The target is a Bro-N domain-containing protein from Bacteroides.

Target sequence: MTIKEIIQIENGNGNTIILLREGIFWRAYEKSAYAFSMQIHPYKPTRKWVIAVKQDVVSLGFPVSAAENVLNNSKVLMRQEKRLVLAASPISVEDFEAWKQTVPMTLPDSGLHRKDIRRPYVPTVVSTTVSPVEQSCEELADCIRQFNIASKTPVECMLFLMELKRRLAE

Starting binder sequence: SLEQLLIEFFDEVVENQFDNHKEFVDMAERNGVDYSKEIKQHSREIKMFMEMFYEFFTELFPGSKEFERLYKRKMRRLNNL

Predicted structure:
Amino acid sequence: MTIKEIIQIENGNGNTIILLREGIFWRAYEKSAYAFSMQIHPYKPTRKWVIAVKQDVVSLGFPVSAAENVLNNSKVLMRQEKRLVLAASPISVEDFEAWKQTVPMTLPDSGLHRKDIRRPYVPTVVSTTVSPVEQSCEELADCIRQFNIASKTPVECMLFLMELKRRLAE
Amino acid sequence: SLEQLLIEFFDEVVENQFDNHKEFVDMAERNGVDYSKEIKQHSREIKMFMEMFYEFFTELFPGSKEFERLYKRKMRRLNNL
């Protein structure tokens, strides 16, 4: 799920807490972060400018290993491997916005330069008459370009590498 | 080229995981909790990825000095986490 999709979902959210598994973390965004902090556990949020959506995004997270204790008294409405939806008392959009403004901005650093460097470009692939080996390399390159690095754990990256290796053996 | 794309991919994956490590440490400090075991496990998994990638890459593109230098730099930084 992209950050843009998450923001769109959270814009319409007022009475649930959506937790997204990002590797070894459960993470809540925006209204879900506010509701989680107020109703479940006061984990301290962070706020940072997100270029992809051109706005500040507030989030909080906690390790998956803590989830059993932290979510002990929560009503789970939906449970998936990478997504939990919890029941929550309704929140005020106005109160959420005020709370969000109290969260300190993460200071800019060389990470912005790395985001620019790390952003894969998606070249226009023109169909050509190439050898089977060249065709396999282009298919592999397309898989690599489409892989969402920012959302992956090291284990997920290893699984992807095993898939690349499998395709090369074909 | 596929070689250059893979070098860039490796660099981006590892740097993203270094960012995740920093975020994990920062979150633990911010909340006053001890997640040292989980942080160490994350670092071990980064190392496993790097070692697996090294074998994959050097099988395809043996003798790449650019990749060897990059790998050594990243491994040194990992060991200092």
């Amino acid at each position: 799920m992209t950050i843009k999709e998450i923001i769109q979902i959270e814009n319409g959210n007022g009475n649930t807490i959506i937790l997204l598994r990002e590797g070894i973390f459960w993470r809540a965004y925006e209204k879900s972060a506010y509701a989680f902090s107020m109703q479940i556990h006061p984990y301290k949020p962070t706020r940072k400018w997100v270029i992809a959506v051109k706005q500040d995004v507030v989030s909080l997270g906690f390790p998956v290993s803590a989830a059993e204790n932290v979510l002990n008294n929560s009503k789970v409405l939906m449970r998936q491997e990478k997504r939990l939806v919890l029941a929550a008392s309704p929140i005020s959009v106005e109160d959420f916005e005020a709370w969000k403004q109290t969260v300190p901005m993460t200071l800019p650093d060389s990470g912005l330069h790395r985001k620019d460097i790390r952003r894969p470009y998606v070249p226009t692939v023109v169909s050509t008459t190439v050898s089977p080996v060249e065709q396999s390399c282009e298919e592999l390159a397309d898989c690599i370009r489409q892989f969402n690095i920012a959302s992956k754990t090291p284990v997920e990256c290893m699984l992807f590498l095993m898939e690349l290796k499998r395709r090369l053996a074909e | 080229s596929l070689e250059q794309l893979l070098i860039e991919f490796f660099d981006e994956v590892v740097e993203n995981q270094f960012d995740n490590h920093k975020e994990f440490v920062d979150m633990a400090e911010r909340n006053g909790v001890d997640y040292s075991k989980e942080i160490k496990q994350h670092s071990r998994e980064i190392k496993m990825f790097m070692e697996m990638f090294y074998e994959f890459f050097t099988e395809l593109f043996p003798g790449s000095k650019e990749f060897e230098r990059l790998y050594k730099r990243k491994m040194r930084r990992l060991n200092n986490l």

All structures and binding effects here are computed rather than measured, so they may be mistaken.

What happens with leucine in place of Phe49 and alanine in place of Met52, on the binder's second helix?

Prediction: Both are harmless, and the starting design remains the current lead. Leucine keeps phenylalanine's contacts with target Cys157 and Met158 and adds Pro154. Alanine only grazes target Met158 and Leu161, suggesting that methionine's packing there is dispensable.

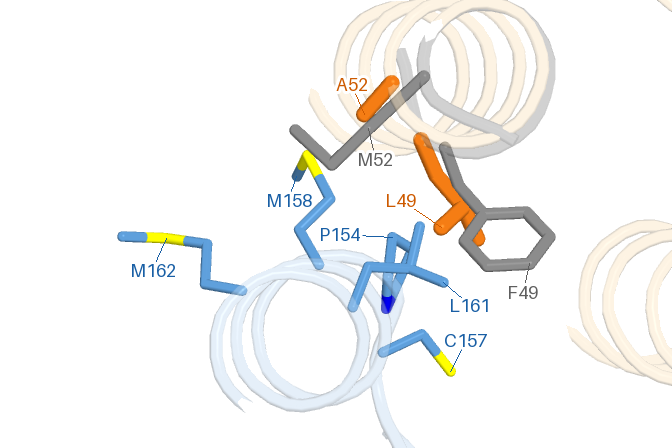
Leucine and alanine in place of Phe49 and Met52 near target Cys157, Met158 and Leu161, with old side chains gray, new ones orange and target residues blue. Each close-up shows one of several predicted models, with close polar atoms joined by dashes; a bond that most other predictions lack is treated as absent in the text.

How does the binder's first helix take isoleucine in place of Val13 and glutamate in place of Asp19?

Prediction: Affinity is expected to stay about level. Isoleucine packs against target Ile149 and Cys157, as valine does. Glutamate loses aspartate's salt bridge to target Arg114, at no evident cost.

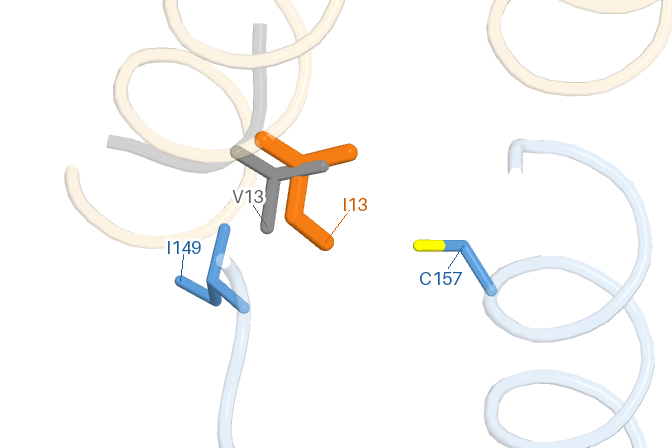
Isoleucine in place of Val13, beside target Ile149 and Cys157.

What about tryptophan in place of binder Val13 and tyrosine in place of Phe56, on the second helix?

Prediction: This mutant is predicted to bind far worse. Its placement on the target is too uncertain to read contacts from. Tryptophan may overcrowd valine's site by target Ile149 and Cys157, but phenylalanine's site by Leu161 and Leu164 changes too.

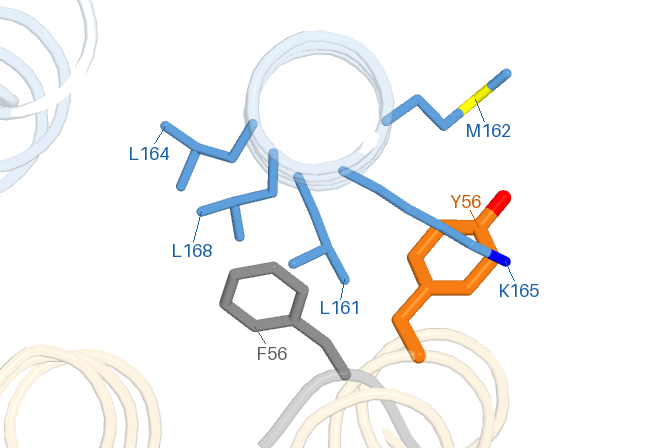
Tyrosine in place of Phe56, near target Leu161, Leu164, Lys165 and Leu168.

What does isoleucine in place of binder Val13 do alone?

Prediction: Computed affinity is essentially unchanged. Contacts with target Ile149 and Cys157 persist, so this hydrophobic site apparently accepts an extra carbon without rewarding it.

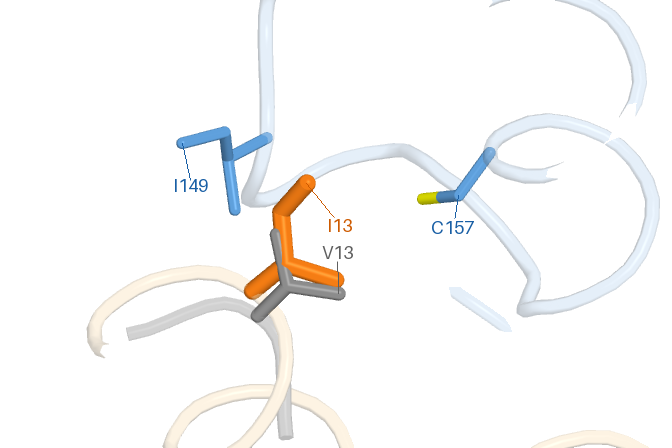
Isoleucine in place of Val13, with target Ile149 and Cys157.

How does the first helix fare with aspartate in place of binder Asn20 and tryptophan in place of Phe24?

Prediction: The pair is expected to make little difference. Asparagine only brushes the target, whereas aspartate packs against its Phe25 and forms a salt bridge with Lys115. Tryptophan covers the same target residues as phenylalanine: Ile24, Phe25 and Pro63.

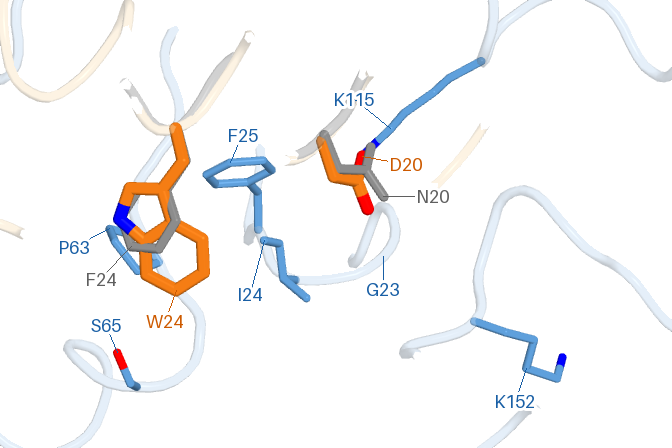
Aspartate and tryptophan in place of Asn20 and Phe24, near target Ile24, Phe25, Pro63 and Lys115.

Does glutamine in place of Glu12, on the binder's first helix, matter?

Prediction: It is computed to be neutral. Glutamine keeps the contact with target Ile149 but loses Arg118. Glutamate makes no salt bridge there, which may explain why its charge is expendable.

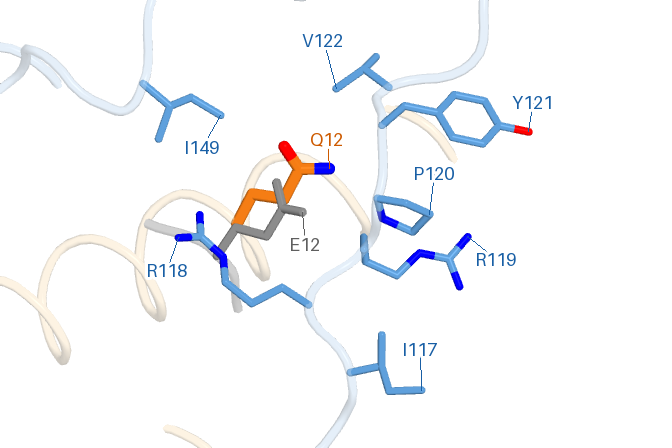
Glutamine in place of Glu12, near target Arg118 and Ile149.

What follows from aspartate in place of both Glu12 and Asn20 in the binder?

Prediction: Predicted affinity increases, and this mutant becomes the current lead. Asp12 trades glutamate's packing for a salt bridge with target Arg118. Asp20 pairs with target Lys115 and rests against Ile24. Short acids plausibly suit this positively charged loop, though neither replacement is tested alone.

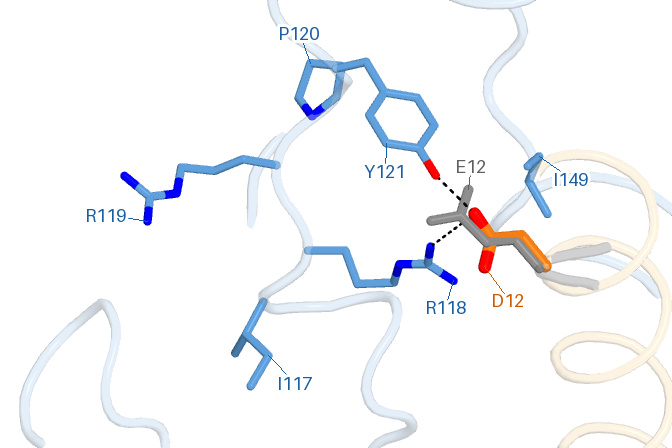
Aspartate in place of Glu12, near target Arg118 and Ile149.

How does the binder's second helix respond to tyrosine in place of both Phe53 and Phe56?

Prediction: The pair is expected to help and joins the aspartates in the current lead. Both rings still meet target Leu161, and Tyr56 keeps Lys165 and Leu168, so the contacts leave the gain unexplained. Tyr56's acceptability here points to Trp13 as the likelier cause of the earlier large predicted loss.

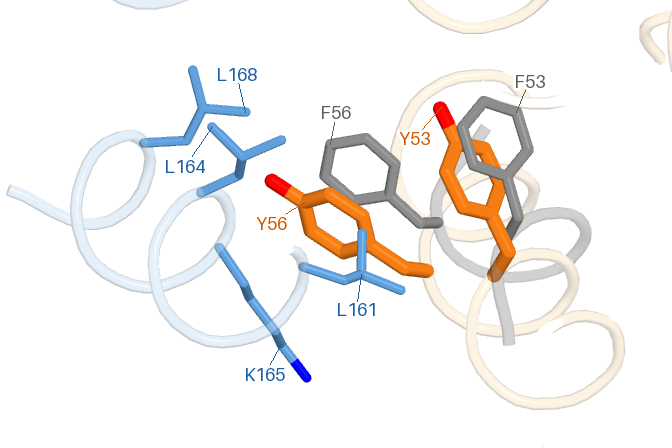
Tyrosines in place of Phe53 and Phe56, near target Leu161, Lys165 and Leu168.

What is the effect of methionine in place of Gln17 and alanine in place of Arg30, on the binder's first helix?

Prediction: The mutant is predicted to bind worse. Methionine packs against target Pro154 and Cys157 but cannot make glutamine's hydrogen bond to the Lys152 backbone. Alanine loses arginine's packing and backbone hydrogen bond with target Lys44. Either loss could be responsible.

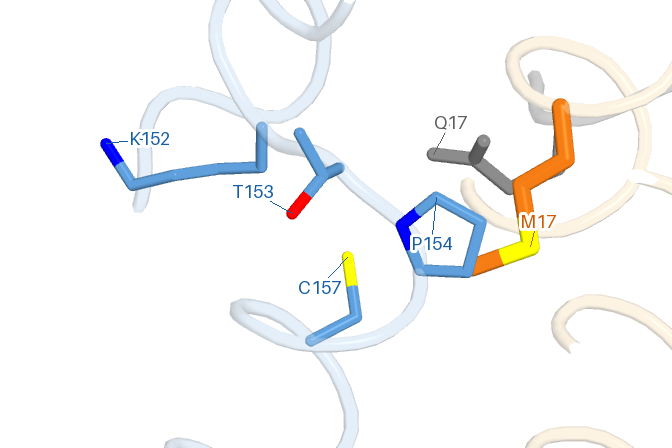
Methionine in place of Gln17, near target Lys152, Pro154 and Cys157.

And isoleucine in place of binder Arg30, with asparagine in place of Tyr53?

Prediction: Together they are computed to be unfavorable. Isoleucine packs against target Lys44, but the hydrogen bond is gone. Asparagine still touches target Leu161, though a small polar group probably suits leucine less than a ring does.

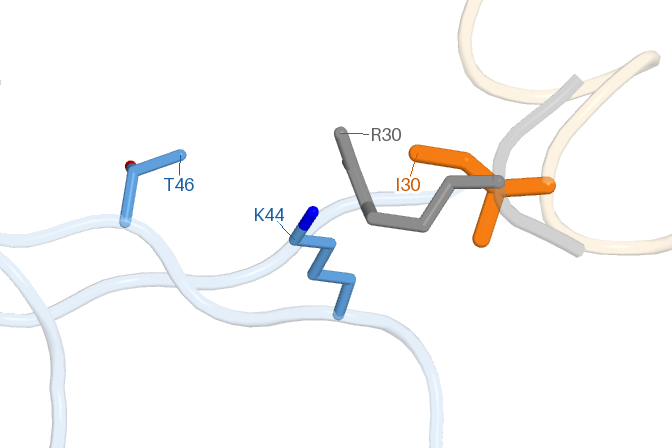
Isoleucine in place of Arg30, beside target Lys44 and Thr46.

What comes of histidine in place of Phe9 on the binder's first helix and glutamine in place of Glu59 on its second?

Prediction: Expected affinity barely moves, and the current lead stands. Histidine keeps target Ile144 and Phe160 but loses Phe147, Ile149 and Leu164; perhaps a smaller ring fills enough of this hydrophobic site. Glutamine gives up only a glancing contact with target Lys165.

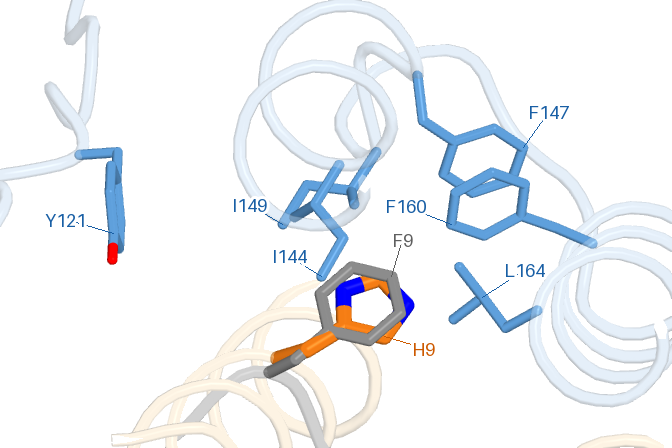
Histidine in place of Phe9, among target Ile144, Phe147, Ile149, Phe160 and Leu164.

How do valine in place of Asn31, on the binder's first helix, and tyrosine in place of Glu45, on its second, perform?

Prediction: Predicted affinity decreases sharply. Valine makes no lasting contact, whereas asparagine packs against target Tyr43 and Lys44 and hydrogen-bonds to the latter's backbone. Tyrosine retains glutamate's contacts with target Pro154 and Val155. Losing asparagine is the more visible explanation, though it is not isolated.

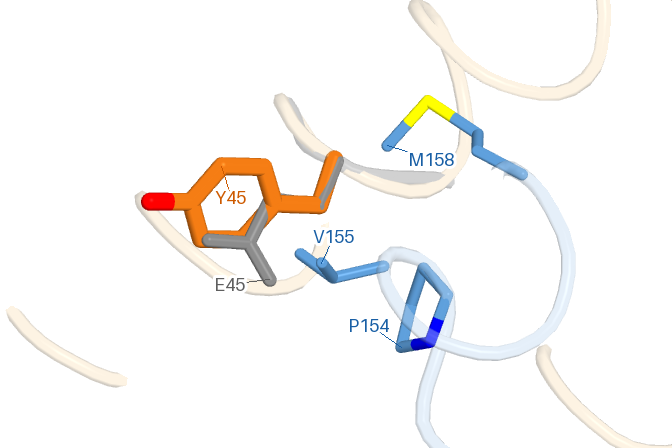
Tyrosine in place of Glu45, near target Pro154, Val155 and Met158.

What does aspartate in place of Glu23 do on the binder's first helix?

Prediction: It is expected to hurt. Packing against target Phe25 survives, but the salt bridge to Arg27, on a target strand, disappears. The shorter acid probably cannot reach.

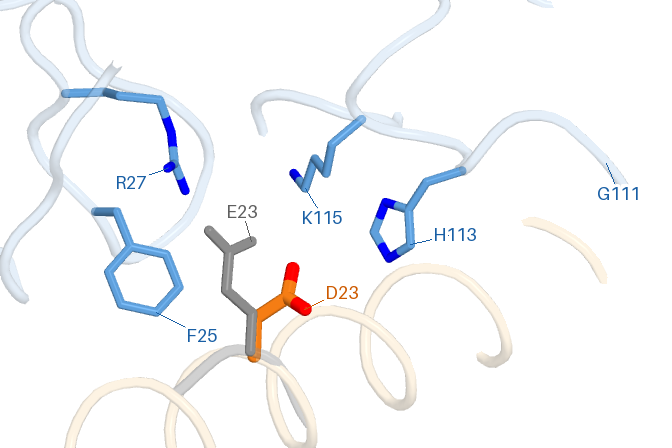
Aspartate in place of Glu23, near target Phe25 and Arg27.

What about proline in place of binder Arg30?

Prediction: This replacement is predicted to be harmful. Proline loses hold of target Lys44 and may also distort the helix. All three substitutes for Arg30 lose the backbone hydrogen bond, suggesting that this contact matters.

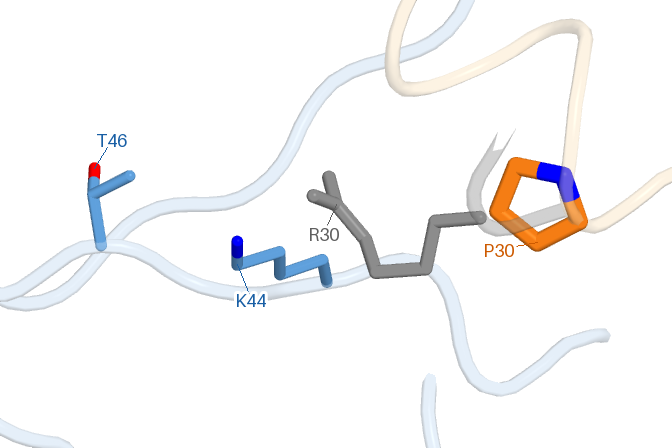
Proline in place of Arg30, near target Lys44 and Thr46.

How does leucine in place of binder Phe24 compare?

Prediction: The mutant is predicted to bind better and becomes the current lead. Leucine keeps target Ile24, Phe25 and Pro63, while binder Asp20 and Met27 shift onto Phe25, and Met27 also reaches Gly61. The smaller side chain may let its neighbors settle more comfortably.

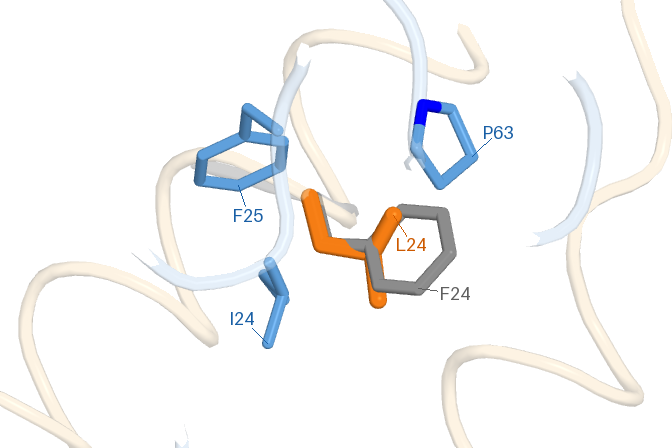
Leucine in place of Phe24, against target Ile24, Phe25 and Pro63.

What results from serine in place of binder Phe9 and glutamate in place of Asn16, also on the first helix?

Prediction: Computed affinity decreases. Serine only skims target Ile144, leaving the hydrophobic site far emptier than histidine does. Glutamate still touches target Ile149 but loses asparagine's hydrogen bonds to that residue's backbone and to Arg114. Both replacements could contribute.

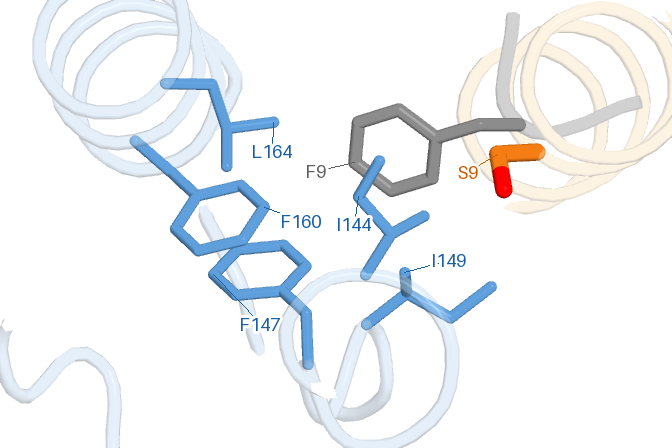
Serine in place of Phe9, near target Ile144, Phe147, Ile149, Phe160 and Leu164.

The best design overall carries Asp12, Asp20, Leu24, Tyr53 and Tyr56, and is predicted to bind far better than the start, with a confidently modelled interface.

Final sequence: SLEQLLIEFFDDVVENQFDDHKELVDMAERNGVDYSKEIKQHSREIKMFMEMYYEYFTELFPGSKEFERLYKRKMRRLNNL

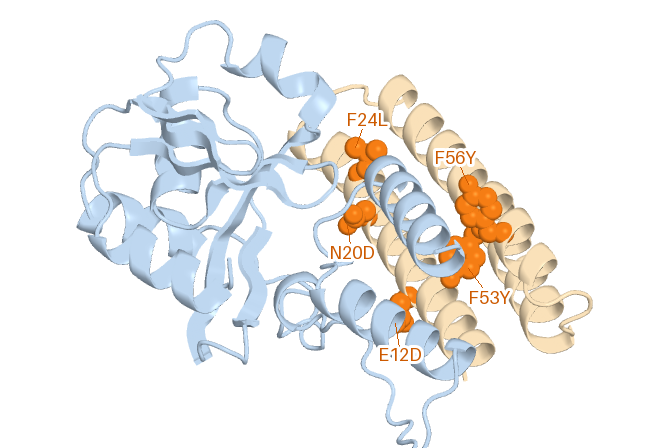
The final complex, with the target pale blue, the binder pale orange and side chains that differ from the start as orange spheres.

Against this target's hydrophobic surfaces, the predictions favor a ring at binder position 9, valine or isoleucine at 13, leucine at 24, and tyrosines together at 53 and 56. Positions 49 and 52 tolerate smaller side chains.

For polar contacts, they favor Glu23 reaching target Arg27, and aspartates together at binder positions 12 and 20 by the basic loop. The aspartates' partners vary: in the final model Asp20 pairs with target Arg114, and Asp12 has no steady contact. Binder Asn16, Gln17, Arg30 and Asn31 also appear worth keeping, probably for hydrogen bonds to the target's backbone, although Arg30 ends up simply packing against target Thr46.

The predictions disfavor a shorter acid at binder position 23 and proline at 30. On evidence from paired replacements only, they also argue against tryptophan at 13, serine at 9, asparagine at 53, and hydrophobic substitutes at 17 or 31.